The target is a response regulator receiver protein from Methylotenera: MEKLLIIDDGYELFNSLQLSFGYDEYKISQAKNEQQAIKLAETEVPKIIIMNLTATGDYGLDKLKKLKETAQLKKSNLILLSTQAQQKEISKEVNDDATYFIPQPFSPNDLTTVLTGIRTKEFAKNSKISV

The starting design is an 82-residue minibinder: SEKEKERALREALSLALDDKEVVERIVSIVMRAGVSEELFKFLLKFVIGLAENKKRGTVIYFGGKTPAEKLVEIAEKIEENA

In silico complex, binder last:
Amino acid sequence: MEKLLIIDDGYELFNSLQLSFGYDEYKISQAKNEQQAIKLAETEVPKIIIMNLTATGDYGLDKLKKLKETAQLKKSNLILLSTQAQQKEISKEVNDDATYFIPQPFSPNDLTTVLTGIRTKEFAKNSKISV
Amino acid sequence: SEKEKERALREALSLALDDKEVVERIVSIVMRAGVSEELFKFLLKFVIGLAENKKRGTVIYFGGKTPAEKLVEIAEKIEENA
Repeated sequence: MEKLLIIDDGYELFNSLQLSFGYDEYKISQAKNEQQAIKLAETEVPKIIIMNLTATGDYGLDKLKKLKETAQLKKSNLILLSTQAQQKEISKEVNDDATYFIPQPFSPNDLTTVLTGIRTKEFAKNSKISV
Repeated sequence: SEKEKERALREALSLALDDKEVVERIVSIVMRAGVSEELFKFLLKFVIGLAENKKRGTVIYFGGKTPAEKLVEIAEKIEENA
């Protein structure tokens, strides 16, 4: 079961993802602030990190980017929940293949779509058979 | 059937993307590659999700790429690894 970390100070996003995925596909953990997020990222080593930028602001993004560069988290996927204005500004500085932006207002379907895209890309990469 | 898969993929892509040439390019690559049933199911689910997002007016960015650019990238990776 893959691990997913939510960085958000409310329970609406966490509850929505639990209802959509439950414990069947992901072990979902939540951090409500930057300090909790760094600790959980280091201990859980999640494959997917969802960060609500309206809740944590820009303070956490730089630290999470640095943490993601560690060997254990290099391959983690970062999903940023942001306004379109934030997305445009941040995308000028963050432009890697494992960072995804979902503008507010968003729905659980938006997150499901991104998660499906990540899995489809992984299947596409792993369909190559050793010769 | 392979014809049913092709029709379903083309229909979903046509809802998700505006450019018919890009739609046909992706369909051609995927069907020519002969993907597994499992990979096809994930790809189709992803495209359907993108169509729903477009219907709502939501724009999801994939590291600075549009949905069309991301789908082409995935299709080309499928072909490369087939």

The site has two main parts. A helical stretch of the target, from about Asp110 to Lys128, faces the binder's third and fourth helices, while a target strand around Thr99 to Pro103 meets the loop between those helices. All structures and binding outcomes here are computational predictions, and none has been measured.

## Variant 1: F42H

Problem: What happens when histidine replaces the binder's Phe42, in helix 3?

Solution: F42H leaves computed binding about level, so the starting design remains the running best. Histidine still lies against the target's Thr120 and Phe123 and keeps the backbone hydrogen bond to Thr120. Contact with target Arg119 goes, as does that between binder Asn81 and target Lys128, at little apparent cost.

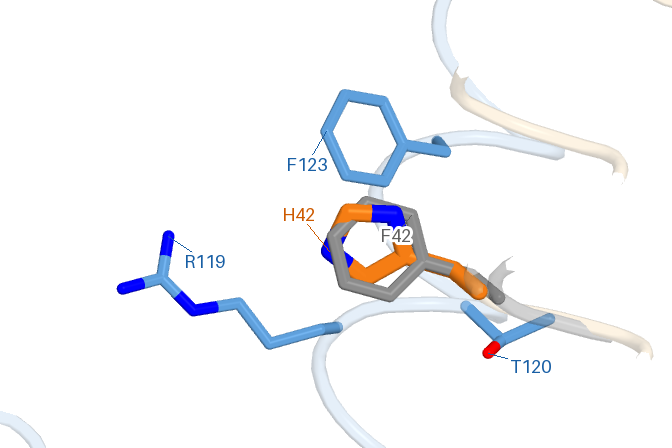
F42H beside target Arg119, Thr120 and Phe123, with the old side chain gray, the new one orange and target residues blue. These views use one predicted model apiece and draw its polar contacts as dashes; the text goes by what most predictions agree on, which may be fewer bonds.

## Variant 2: N81I

Problem: How does isoleucine fare in place of Asn81, at the end of binder helix 4?

Solution: N81I is predicted to be harmful and is dropped. Asparagine hydrogen-bonds to the backbone of target Ala124 and touches Lys128. Isoleucine's side chain cannot form that bond, which may explain the loss, although its placement is too uncertain to describe.

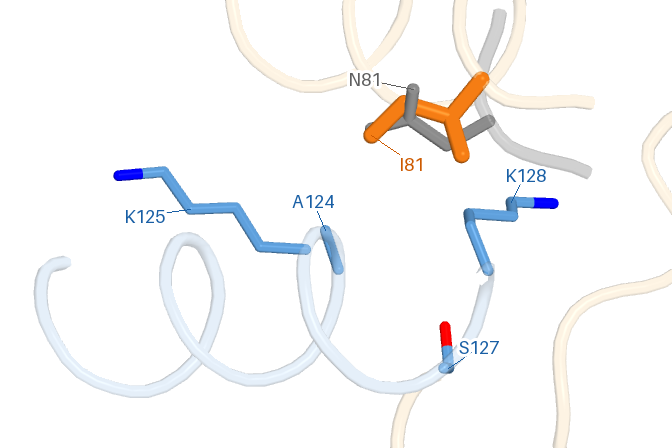
N81I with target Ala124, Lys125, Ser127 and Lys128.

## Variant 3: F42Y

Problem: What does adding a hydroxyl to the ring of binder Phe42 do?

Solution: Computed binding goes up with F42Y, which becomes the running best. Like phenylalanine, tyrosine rests against target Arg119, Thr120 and Phe123, with a backbone hydrogen bond to Thr120. These unchanged contacts do not explain the gain.

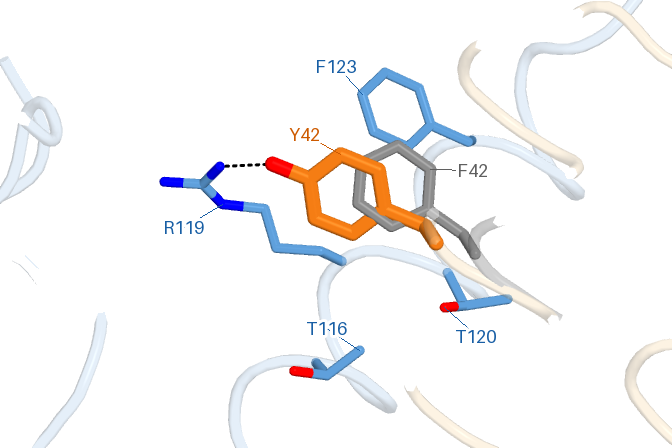
F42Y with target Thr116, Arg119, Thr120 and Phe123.

## Variant 4: L39V

Problem: What follows from shortening Leu39, in binder helix 3, to valine?

Solution: L39V is strongly disfavored by the calculation and is discarded. Leucine reaches target Phe123 and Ala124, whereas valine reaches only Phe123. Binder Ile74 also loses touch with target Thr120. Leucine's length probably helps fill this part of the interface, and valine is generally less comfortable in a helix.

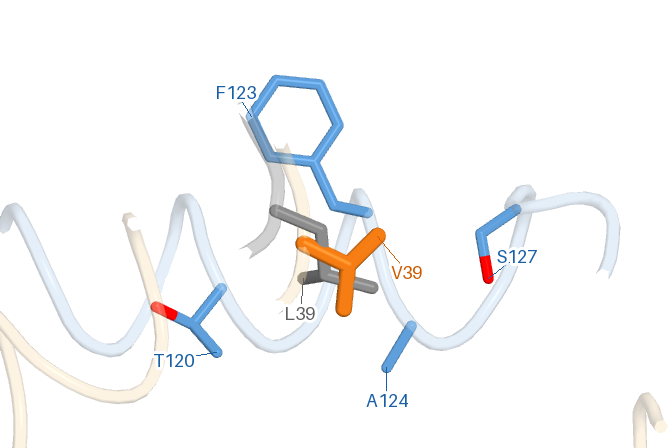
L39V with target Thr120, Phe123, Ala124 and Ser127.

## Variant 5: Y61L

Problem: How does leucine compare with tyrosine at position 61, in the binder's loop?

Solution: Y61L is predicted to boost binding and joins F42Y in the running best. Both residues form a backbone-to-backbone hydrogen bond with target Phe101, but leucine also nestles against that residue. The added hydrophobic contact is a plausible source of the gain.

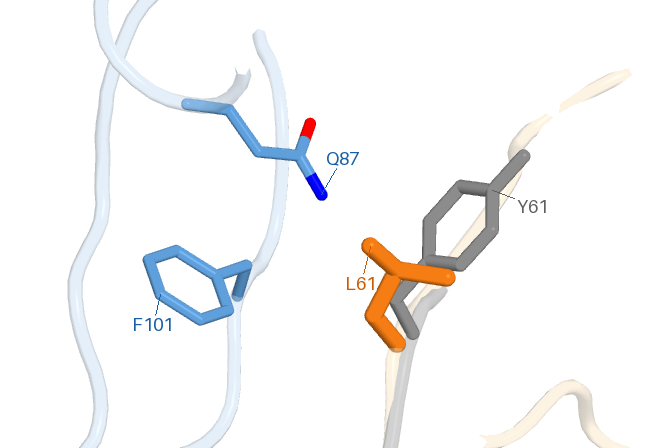
Y61L with target Gln87 and Phe101.

## Variant 6: L61P

Problem: What if the binder's new Leu61 becomes proline?

Solution: Computed binding goes down with L61P, so leucine stays. Proline still touches target Phe101, but the hydrogen bond between the backbones disappears. Proline has no amide hydrogen and restricts the chain's shape, either of which could spoil pairing with a strand.

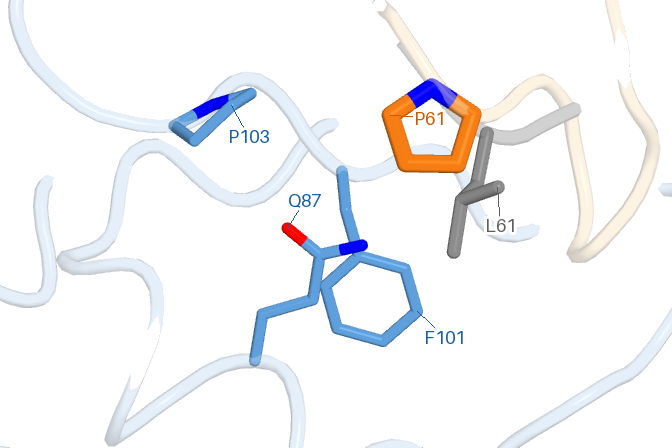
L61P with target Gln87, Phe101 and Pro103.

## Variant 7: F46L

Problem: What is the effect of trading Phe46, in binder helix 3, for leucine?

Solution: F46L is predicted to be very damaging and is not kept. Phenylalanine covers target Thr113, Thr116 and Gly117, while leucine meets Gly117 and Thr120. Because glycine has no side chain, it likely leaves a hollow that a broad ring fills well. Binder Glu73 also loses its salt bridge to target Lys121, and binder Ile74 its contact with target Thr120. A new hydrogen bond from binder Val59's backbone to target Gln87 does not compensate.

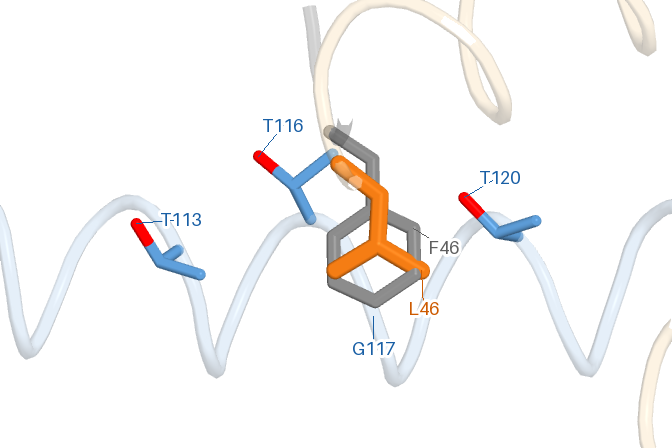
F46L with target Thr113, Thr116, Gly117 and Thr120.

## Variant 8: K77L

Problem: What happens when Lys77, in binder helix 4, gives way to uncharged leucine?

Solution: The calculation favors K77L, and it is carried forward with F42Y/Y61L. Lysine lies against target Ala124 and Lys125, and leucine against target Lys121 and Lys125. Leucine may suit the hydrocarbon stems of these lysines while removing a positive charge from their vicinity. Elsewhere, binder Val59 gains a backbone hydrogen bond to target Gln87, and binder Asn81 loses a hydrogen bond to the backbone of target Lys125.

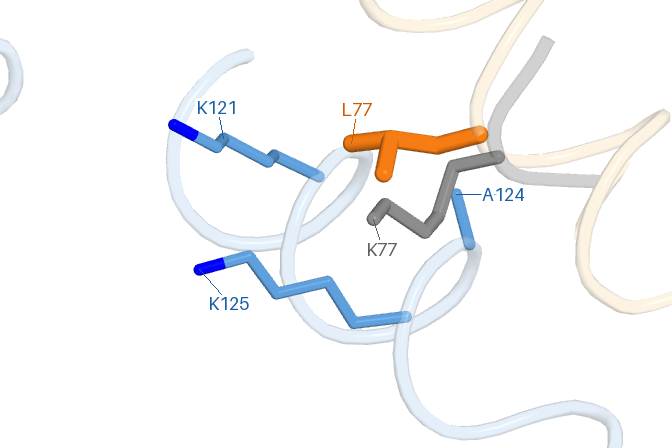
K77L with target Lys121, Ala124 and Lys125.

## Variant 9: Y42F

Problem: What does returning binder Tyr42 to phenylalanine do now?

Solution: Y42F is predicted to be harmless but no real help, so the running best keeps tyrosine. Phenylalanine retains contact with target Arg119 and Phe123 and the backbone hydrogen bond to Thr120, though it no longer presses against Thr120. The hydroxyl's earlier advantage may depend on the rest of the design.

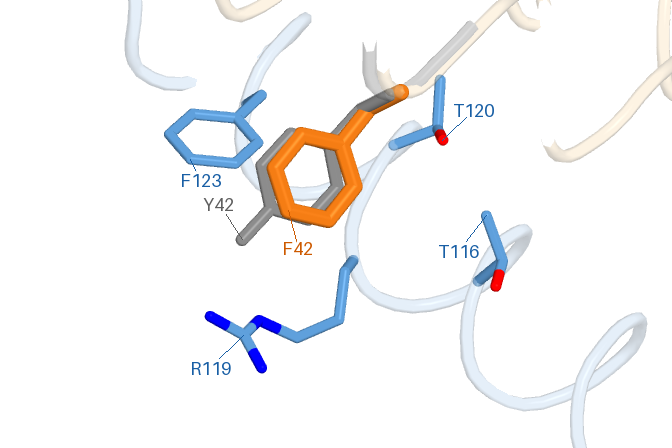
Y42F with target Thr116, Arg119, Thr120 and Phe123.

## Variant 10: I74Q

Problem: How does polar glutamine do in place of Ile74, in binder helix 4?

Solution: Computed binding goes down sharply with I74Q, and isoleucine stays. Glutamine gives up isoleucine's packing against target Thr120 and Lys121 for a hydrogen bond to the backbone of Gly117. The salt bridge from binder Glu73 to target Lys121 also goes, along with the hydrogen bond from binder Asn81 to target Ala124. A new polar bond seems a poor exchange for a snug hydrophobic fit here.

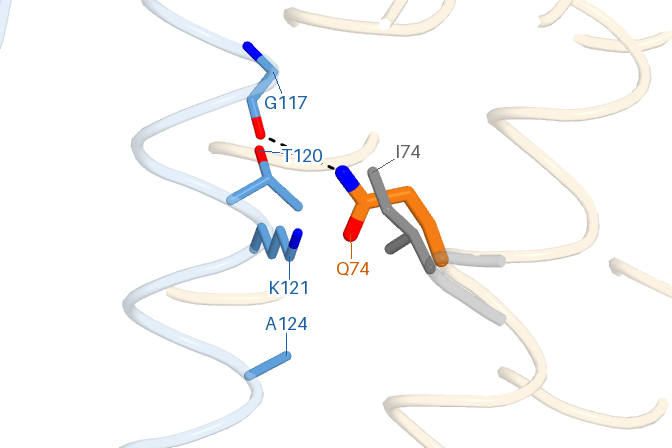
I74Q with target Gly117, Thr120, Lys121 and Ala124.

## Variant 11: A82T

Problem: What if the binder ends in threonine instead of Ala82?

Solution: A82T is predicted to be neutral, and the running best is unchanged. Alanine only grazes target Ser127 and Lys128, and threonine just brushes Ser127, so this position probably contributes little. Next door, binder Asn81 swaps its hydrogen bond to target Ala124 for a backbone pairing with Lys128.

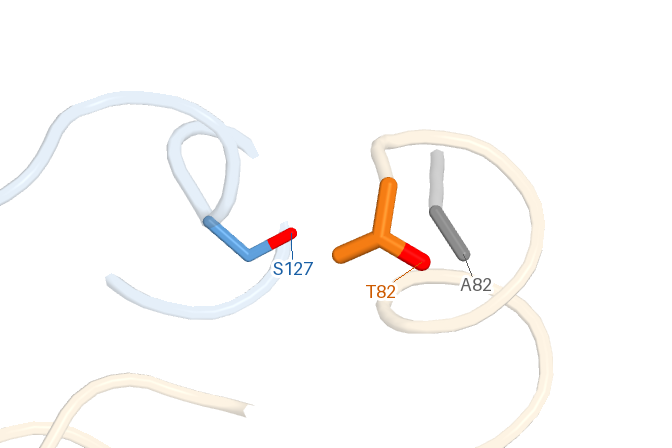
A82T with target Ser127.

## Variant 12: F46Y

Problem: How does the design respond to tyrosine in place of binder Phe46?

Solution: F46Y is predicted to diminish binding and is set aside. Both rings cover target Thr113, Thr116 and Gly117, but hydrogen bonds shift elsewhere. Binder Asn53, Arg56 and Val59 lose theirs to target Asp110, Pro105 and Gln87, respectively, while Arg56 gains one to target Ser107. Making room for the hydroxyl may nudge the binder out of position.

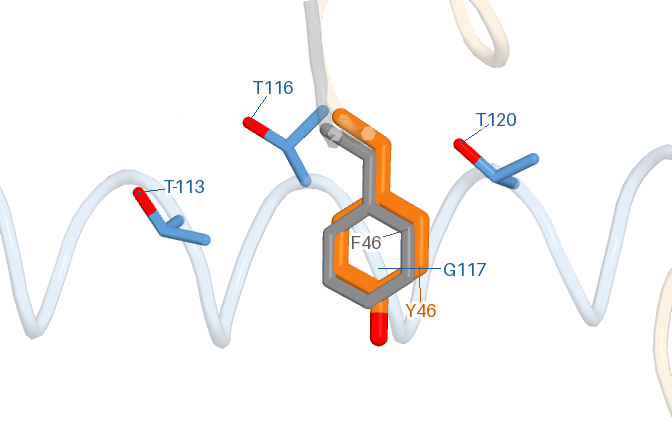
F46Y with target Thr113, Thr116, Gly117 and Thr120.

## Variant 13: F46N

Problem: What about asparagine, a small amide, at binder position 46?

Solution: The calculation strongly disfavors F46N, so phenylalanine remains. Asparagine touches target Thr116 and Gly117 but falls short of Thr113, and binder Val59 loses its hydrogen bond to target Gln87. The side chain is probably too short and polar to stand in for the ring.

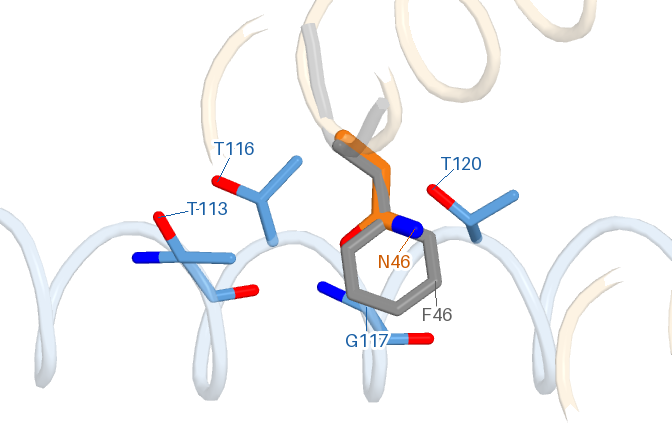
F46N with target Thr113, Thr116, Gly117 and Thr120.

## Variant 14: F46S

Problem: What does serine do at the same binder position?

Solution: F46S sends computed binding far down and is also dropped. Serine only skims target Thr113, Thr116, Gly117 and Thr120, and binder Arg56 loses its hydrogen bond to the backbone of target Pro105. Removing the ring likely leaves a gap between the helices.

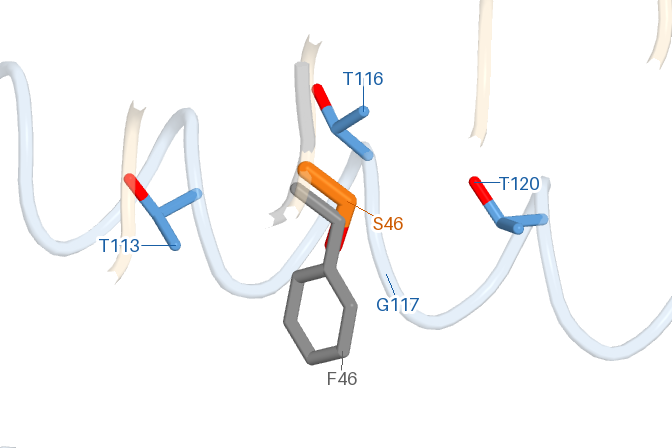
F46S with target Thr113, Thr116, Gly117 and Thr120.

## Variant 15: F62K

Problem: What comes of replacing Phe62, in the binder's loop, with lysine?

Solution: F62K is predicted to be damaging and is not adopted. Phenylalanine rests on target Tyr100. Lysine keeps that contact, touches target Asp97 and hydrogen-bonds to its backbone, but also brings a positive charge near target Lys121. Among other shifts, binder Ile60 gains a backbone bond with target Phe101 while losing contact with Asp110 and Val114. Charge repulsion and disturbed loop packing may outweigh the new bonds.

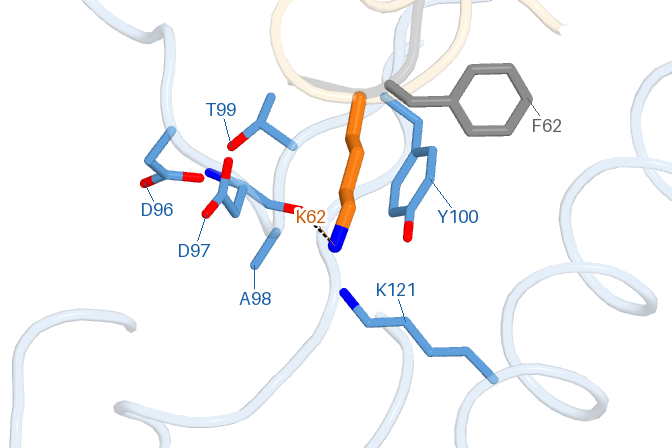
F62K with target residues including Asp97, Tyr100 and Lys121.

## Variant 16: E80K

Problem: What does reversing the charge of Glu80, in binder helix 4, do?

Solution: E80K is predicted to be tolerated, with about the same binding, so the running best stands. Glutamate hardly reaches target Lys128, and lysine makes no lasting contact with the target, which probably explains why the charge matters little. Binder Asn81 gains a hydrogen bond to the backbone of target Lys125 without evident benefit.

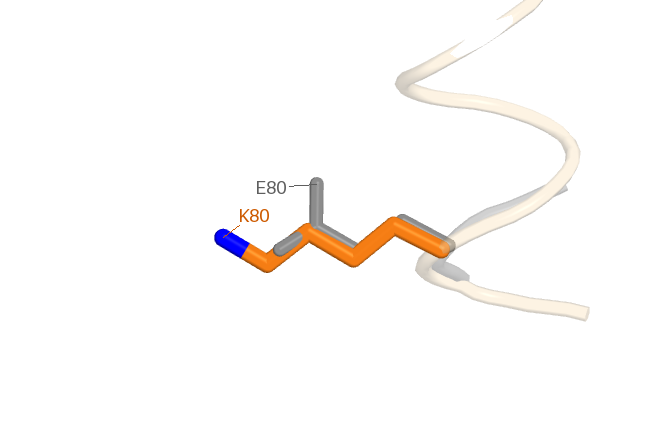
E80K, with no target residue near enough to draw.

## What this target wants

The best design overall carries F42Y/Y61L/K77L and is predicted to bind far better than the start: SEKEKERALREALSLALDDKEVVERIVSIVMRAGVSEELFKYLLKFVIGLAENKKRGTVILFGGKTPAEKLVEIAELIEENA

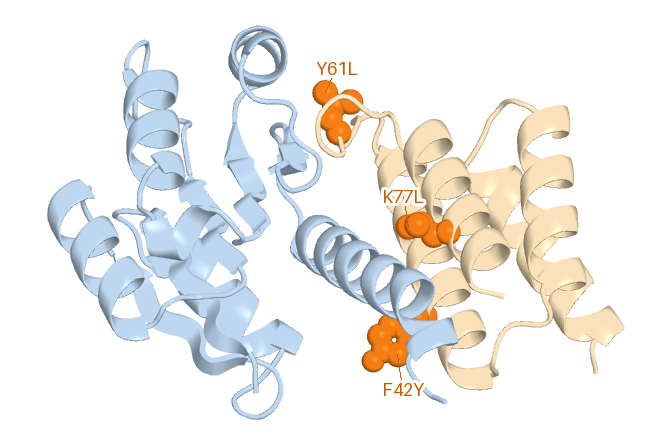
The final complex, with the target pale blue, the binder pale orange and the side chains that differ from the start as orange spheres.

The predictions favor well-fitted hydrophobic side chains along the target's helix, above all at binder positions 39, 46 and 74. Phenylalanine is preferred at 46, over target Thr113, Thr116 and Gly117: tyrosine is disfavored, and leucine, asparagine and serine much more so. Leucine at 39 and isoleucine at 74 are strongly preferred to valine and glutamine, respectively, the only alternatives tried.

Binder position 42 accepts each ring tried, with tyrosine ahead of phenylalanine in one setting and level in another. At binder position 77, beside the target's lysines, leucine is favored over lysine. Along the target's strand, the calculation prefers binder Leu61, which combines packing with a backbone hydrogen bond, and binder Phe62 against target Tyr100.

The predictions argue against shrinking the binder's hydrophobic anchors or making them polar, and against proline at 61, lysine at 62 and isoleucine in place of the hydrogen-bonding Asn81. Binder positions 80 and 82, at the fringe of the interface, appear indifferent to the changes tried.